The target is a periplasmic heavy metal sensor.

Target sequence: MRTWKRLGIGLLMTTMLIGGGMASAQQGPAKEADPFQSLGLSTDQRNKLDAAQGELTKTFGKLRDKVVDSDTKLRKLLVDKKASDKEIDQAANQLLATQGEVLLAQVRFRKALRQILEQGQLTKLSQGNGK

Starting binder: SEELLRRMRRIFLRVARERFGVDDEEEAERYFRAFMRRFRRLFPGALDPEDEEEESRALDDVRFYARSFLFLLFPFR

The predicted pose of the binder on its target:
């Protein structure tokens, strides 16, 4: 029971952010927070966007524990006078590596958007969707 | 608790303003409400931590998922 709830958490974030078949059960919040709504997406573009957002959300779900745990570990070590400099350095390097994985995931999503959207749509999105 | 929710809101609004340029309070509040609906489903009981360690972890989760949530909305900010 509780294991199932934890396993499904990352997928719920994707569903709530994207309009589409999966979002039909979560339709209210997606309308208020959908910056892609005004871009005039074709059906094909919408499907590709949904897939890219799903992949990113899946990746974020896998990275969540690593980022939060590595950040928490470093902070605890820094206030613990018994912690060695080596332990602190190792925790800092792990946090940096995990943050790098998040950055690379974000860049992959941005590259996917460049492939999916037309130039005018991409420009509009980059300007905060017309302010 | 009400105080924990206020701290989560403060973190979210700061990320929204500083990382994503969401300066309009009413807009940011709408995003925060949408975020919290998803966050509470992801972390049932996050608003009822048993000790300070659980509370601190919930706030760390808010920092991570606020950035993730807002990045999906504003990937070029």
């Amino acid at each position: 029971m509780r294991t199932w709830k934890r396993l499904g958490i990352g997928l719920l974030m994707t569903t709530m952010l994207i309009g589409g078949g999966m979002a039909s059960a979560q339709q209210g919040p997606a309308k208020e927070a959908d910056p892609f709504q005004s871009l005039g997406l074709s059906t094909d573009q919408r499907n590709k966007l949904d897939a890219a957002q799903g992949e990113l959300t899946k990746t974020f779900g896998k990275l969540r524990d690593k980022v939060v745990d590595s950040d928490t570990k470093l902070r605890k070590l820094l206030v613990d006078k018994k912690a060695s400099d080596k332990e602190i350095d190792q925790a800092a390097n792990q946090l940096l590596a995990t943050q790098g994985e998040v950055l690379l995931a974000q860049v992959r999503f941005r590259k996917a958007l460049r492939q999916i959207l037309e130039q005018g749509q991409l420009t509009k999105l980059s300007q905060g969707n017309g302010k | 608790s009400e105080e924990l929710l206020r701290r989560m809101r403060r973190i979210f609004l700061r990320v929204a303003r500083e990382r994503f340029g969401v300066d309009d309070e009413e807009e940011a509040e709408r995003y925060f409400r949408a975020f919290m609906r998803r966050f509470r489903r992801l972390f049932p009981g996050a608003l009822d931590p048993e000790d300070e360690e659980e509370e601190s972890r919930a706030l760390d989760d808010v920092r991570f998922y606020a950035r993730s949530f807002l990045f999906l909305l504003f990937p070029f900010r």

All structures and binding effects described here are computed predictions, not measurements.

The first mutant is R38Y+P75E. In the starting binder, R38 rests against target M16, while P75 contacts target F109 and L113 and forms a backbone hydrogen bond to R110. Predicted binding falls sharply, and the starting binder remains the reference. No reliable complex emerges. A charge beside two hydrophobic side chains is plausibly costly, although R38Y may contribute.

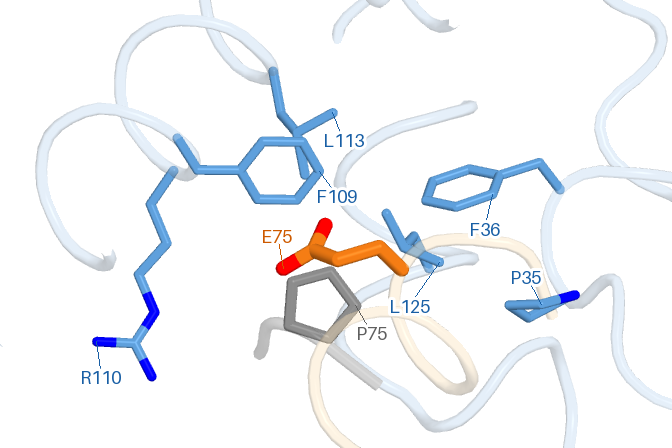
P75E overlaid on the starting pose near target F109, R110 and L113, with the old side chain gray, the new one orange and target residues blue. Here and below, any dashes link polar atoms that lie close in one sampled model; only those that persist from model to model count as bonds in the text.

S68L+F71T alters the binder's third helix, where S68 touches target F60 and F71 spans target L56, F60, Q106, F109 and R110. With these substitutions, predicted binding is greatly improved, and the mutant becomes the reference. L68 reaches target M13, L56, T57 and F60, while T71 touches L56 and hydrogen-bonds to Q106. Leucine probably fills hydrophobic space that serine left empty, with the smaller threonine making room and adding a polar partner.

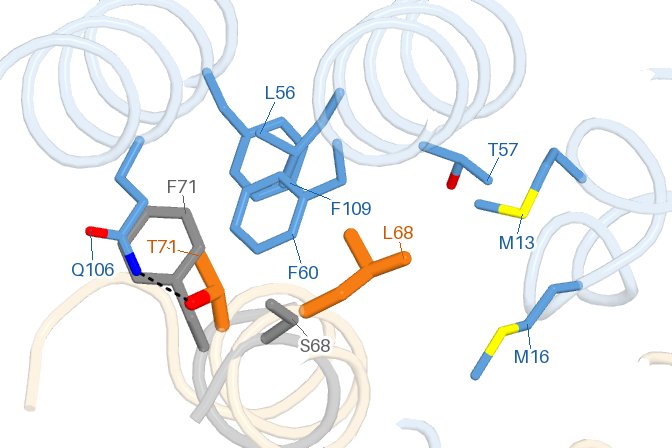
S68L+F71T beside target M13, L56, T57, F60 and Q106.

In R38S+F43W+F64L+F76Y, the original R38 touches target M16, and F43 has no stable partner. Binder F64 lies against target F60, L63, R64 and V67, and F76 against R110, L113, L122 and L125. This variant is predicted to bind worse and is dropped. W43 reaches target I9 and Y76 hydrogen-bonds to the R110 backbone, but L64 loses L63 and V67. Poorer filling at position 64 may outweigh the additions.

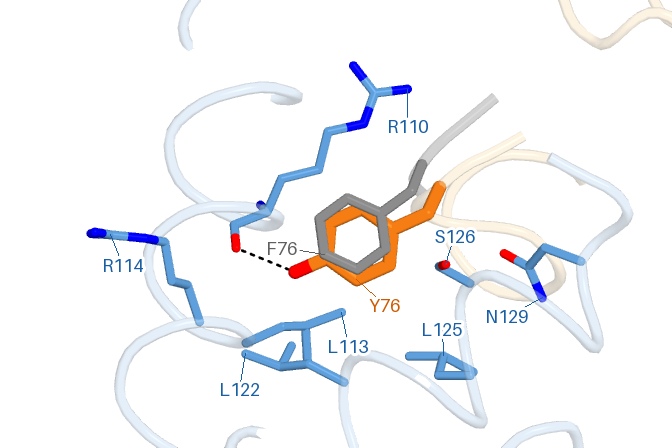
F76Y among target R110, L113, L122, L125 and S126.

R38A+L42N+L73Q+P75Q replaces binder residues that touch, respectively, target M16; L12 and M16; A33 and P35; and F109 and L113. Introducing the set severely impairs predicted binding, and it is discarded. The complex cannot be modelled with confidence, possibly because three nonpolar contacts become polar amides at once.

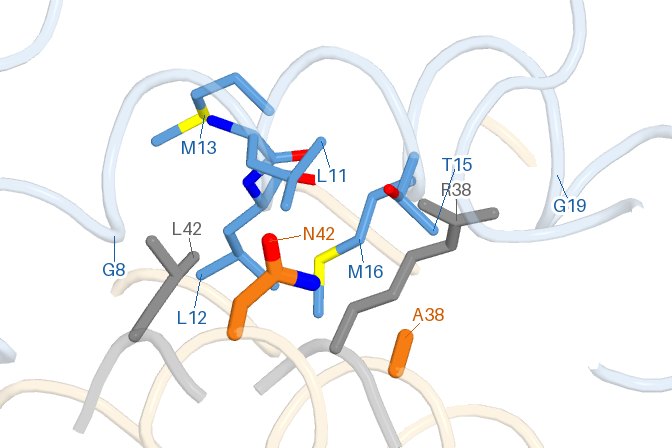
R38A+L42N near target L12, M13 and M16.

E50L+F64M+L68Y+F76V changes E50, which lacks a steady partner, along with binder F64 and L68, both on target F60, and F76, on target L113, L122 and L125. The computed result is a large decrease in binding, so the reference stands. No dependable pose is found. Losing two aromatic rings while enlarging residue 68 may spoil the hydrophobic fit.

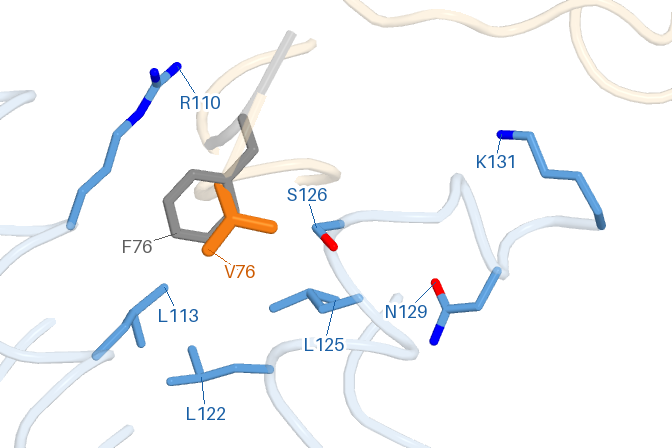
F76V near target R110, L113, L122 and L125.

R19Q+R38K+R41E+D61L removes a salt bridge between binder D61 and target R64. R38 touches target M16, R41 grazes L12, and R19 has no lasting contact. When the set enters the reference, predicted binding is improved, and all four substitutions are carried forward. L61 lies along target R64, K38 brushes M22, and Q19 and E41 have no steady partners. Binder R57 gains a salt bridge to target D69, while R30 loses one to E32. The aliphatic stem of target R64 may suit leucine, though no substitution is tested alone.

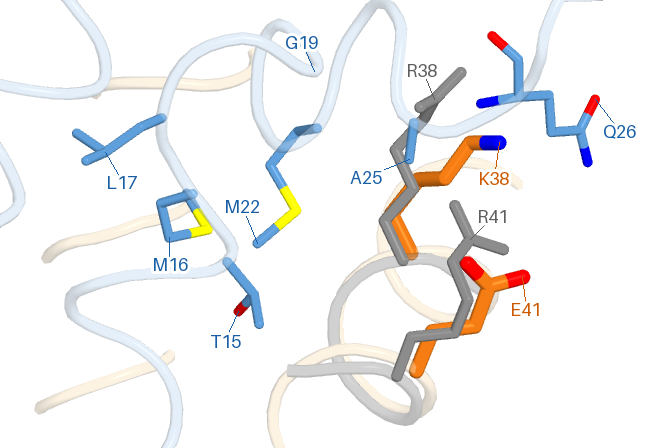
R38K+R41E near target M16, L17 and M22.

In F20N+Y31F+L61K, the outgoing F20 lightly touches target Q106 and R110, Y31 has no stable partner, and L61 rests on target R64. The variant is rejected, with far weaker predicted binding. The pose shifts, K61 only skims target R64, and binder R57 loses its salt bridges to target D65 and D69. Repulsion between lysine and arginine is one plausible cause.

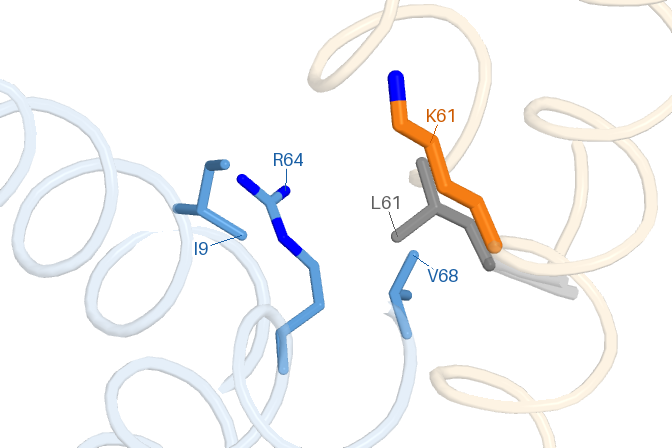
L61K beside target I9, R64 and V68.

R57K+A58G+L61P+F64S falls entirely in the third helix. Binder R57 pairs with target D65 and D69, A58 has no steady contact, L61 touches target R64, and F64 covers the patch around V67. These substitutions strongly impair predicted binding and are not kept. No credible complex is obtained. Glycine and proline probably destabilize the helix, while serine gives up the aromatic contact surface.

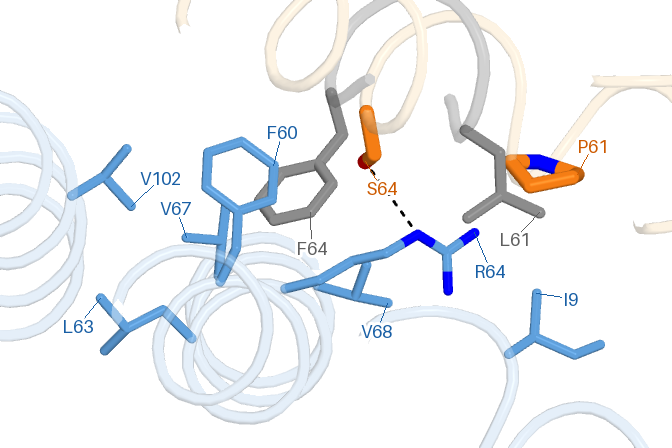
L61P+F64S near target F60, L63, R64 and V67.

K38R+L61D+L68D+L72Q restores two starting residues and replaces two further leucines. Binder K38 brushes target M22, L61 touches R64, L68 contacts L56, T57 and F60, and L72 contacts Q53, L56 and F109. Predicted binding decreases, and the reference is retained. D61 regains its salt bridge, and D68 and Q72 both hydrogen-bond to target T57, but D68 loses L56 and Q72 loses F109. The polar bonds apparently fail to repay the lost hydrophobic burial.

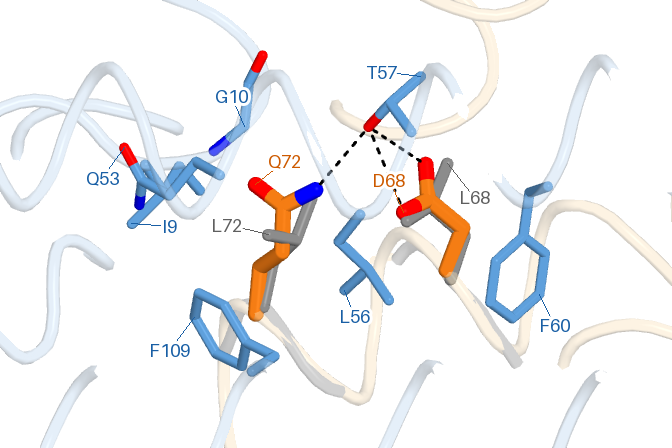
L68D+L72Q beside target Q53, L56, T57, F60 and F109.

In K38L+F39N+F43T+L72M, the original K38 grazes target M22, F39 has no stable target contact, F43 touches I9, and L72 meets Q53, L56 and F109. With these changes, modelled binding is weakened, and the mutant is set aside. L38, N39 and T43 have no steady partners, and M72 no longer reaches target F109. That loss may matter, as may altered packing within the binder at position 39.

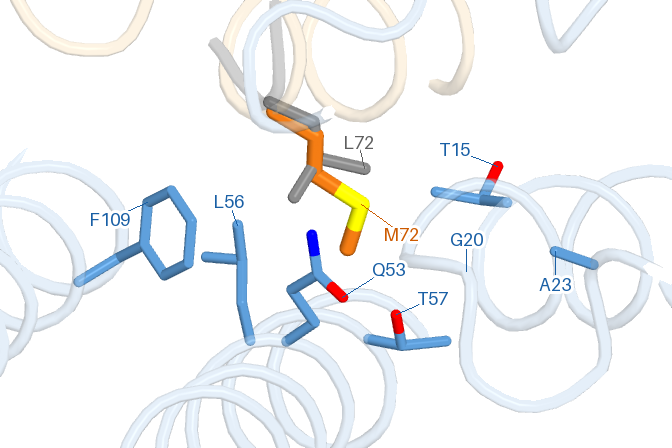
L72M near target Q53, L56 and F109.

F39Y+E50Q+R57M+Y65M replaces binder E50, salt-bridged to target R2, and R57, salt-bridged to D65 and D69. Y65 touches target M16 and R64, whereas F39 has no steady partner. This variant is predicted to bind far worse and is dropped. Q50 loses contact, M57 meets target K5, and M65 touches M13 instead of its former partners. Losing the charge pairs and the tyrosine ring together may explain the decline.

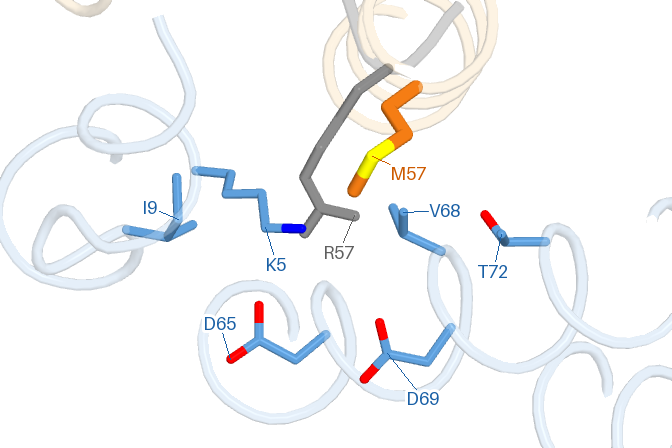
R57M near target K5, D65 and D69.

F35Q+D60S+F64S+P75L includes F35, which has no stable target contact, and D60, which bonds to target T72 and R75 but lies near acidic D71. Binder F64 covers the target V67 patch, and P75 meets F36, F109 and L113. The set greatly impairs predicted binding and is discarded. No trustworthy pose results. Every replacement at binder positions 64 and 75 so far accompanies a decline, suggesting that shape matters there as well as hydrophobicity.

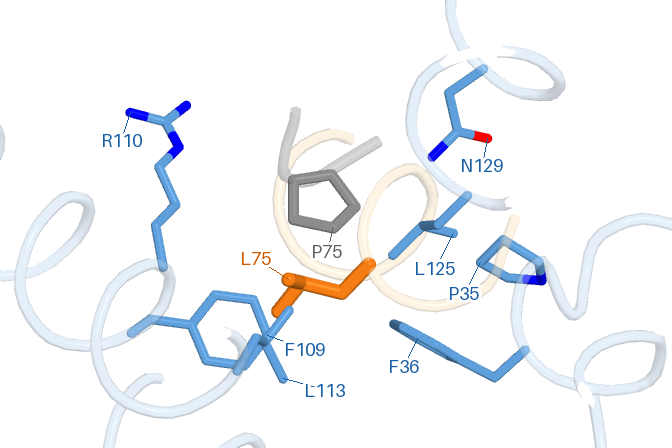
P75L overlaid on the reference pose near target F36, F109 and L113.

In E50Q+Y65A+F69Y, the original E50 pairs with target R2, Y65 touches M16 and R64, and F69 lacks a steady partner. Computed binding drops steeply, leaving the reference unchanged. Q50 disengages, A65 retains only target M16, and Y69 grazes L17. Both mutants altering positions 50 and 65 together fare badly, but their contributions cannot be separated.

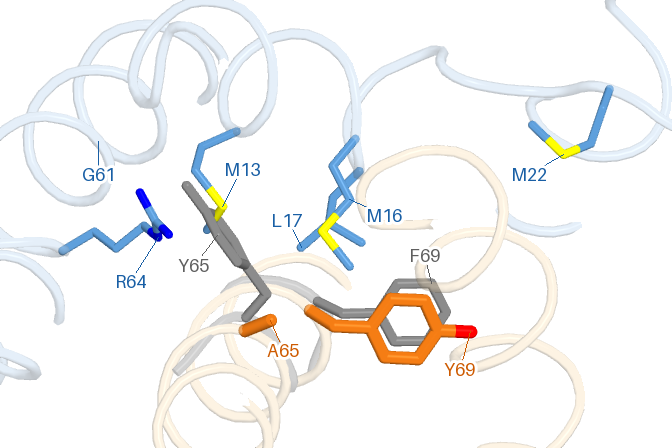
Y65A+F69Y near target M16, L17 and R64.

S56Q+D60V+R67I replaces S56, which skims target R75; D60, which bonds to T72 and R75 close to D71; and R67, which hydrogen-bonds to Q99 and touches V102. Once these are introduced, predicted binding is improved, and the mutant becomes the reference. Q56 lies against target R75, V60 against V68 and D71, and I67 against F60. Binder K38 gains a hydrogen bond to the target M16 backbone, while R57 loses both salt bridges. Added nonpolar contact and relief of repulsion near target D71 probably outweigh the lost polar bonds.

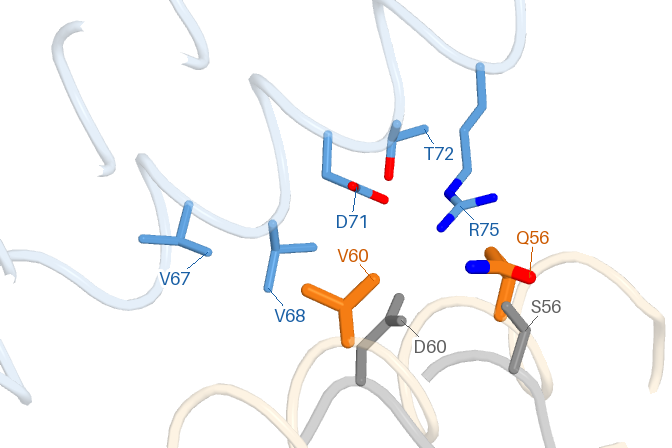
S56Q+D60V beside target V68, D71, T72 and R75.

In L42V+Q56R+A58V+L61F, the outgoing L42 touches target L12 and M13, Q56 touches R75, A58 brushes W4, and L61 contacts W4, R64 and V68. The variant is predicted to bind worse and is not adopted. V42 loses target M13, and R56 puts a like charge beside R75; either could be responsible. V58 rests on target W4, and F61 keeps the partners of leucine.

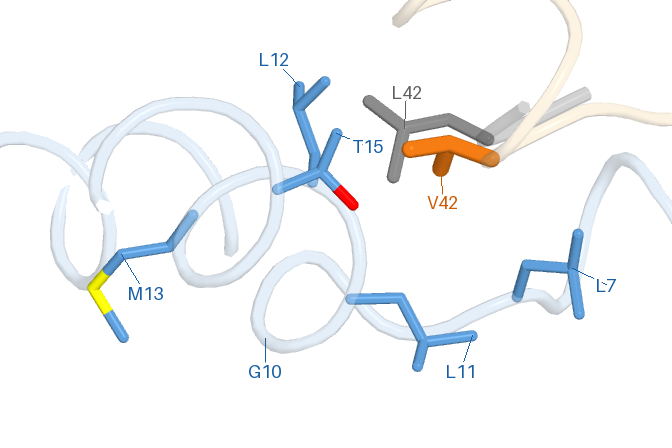
L42V near target L12 and M13.

F43V+G45P+E50M changes binder loop residues. F43 has no steady partner, G45 grazes target W4, and E50 hydrogen-bonds to the backbone of target M1 and R2. The substitutions have essentially no effect on predicted binding, and the reference is kept. V43 and P45 both touch target W4, while M50 retains R2 without the hydrogen bonds. Gains and losses may cancel, or this region may contribute little.

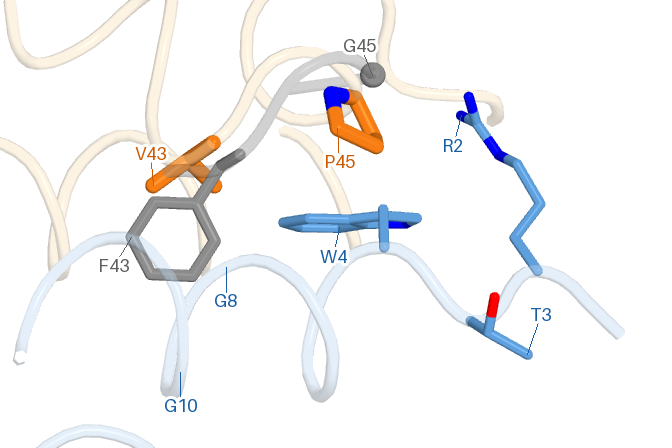
F43V+G45P near target R2, T3 and W4.

The best design overall carries R19Q+R38K+R41E+S56Q+D60V+D61L+R67I+S68L+F71T and is predicted to bind far better than the starting binder.

Final binder: SEELLRRMRRIFLRVAREQFGVDDEEEAERYFRAFMRKFRELFPGALDPEDEEEEQRALVLVRFYAILFLTLLFPFR

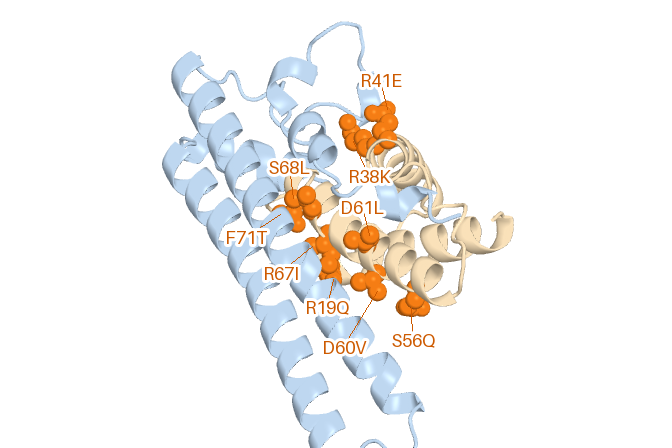
The final complex, with the target pale blue, the binder pale orange and side chains that differ from the start as orange spheres.

The predictions favor a largely hydrophobic face on the binder's third helix, although substitutions are only ever assessed in groups. Aromatic F64, with aliphatic I67 and L68, surrounds target F60, while L72 meets L56 and F109. The compact T71 supplies a hydrogen bond to target Q106. Nonpolar V60 and L61 cover target V68 and the stem of R64, with neutral Q56 beside R75. Binder L42 and Y65 share target M13, and P75 and F76 engage the patch formed by target F109, L113, L122 and L125.

The same predictions disfavor polar residues at binder positions 42, 68 and 72, smaller side chains at 64 and 65, replacement of P75, helix breakers in the third helix, and positive charge beside target R64 or R75. Salt bridges appear negotiable: both improvements after S68L+F71T give some up while adding nonpolar contact.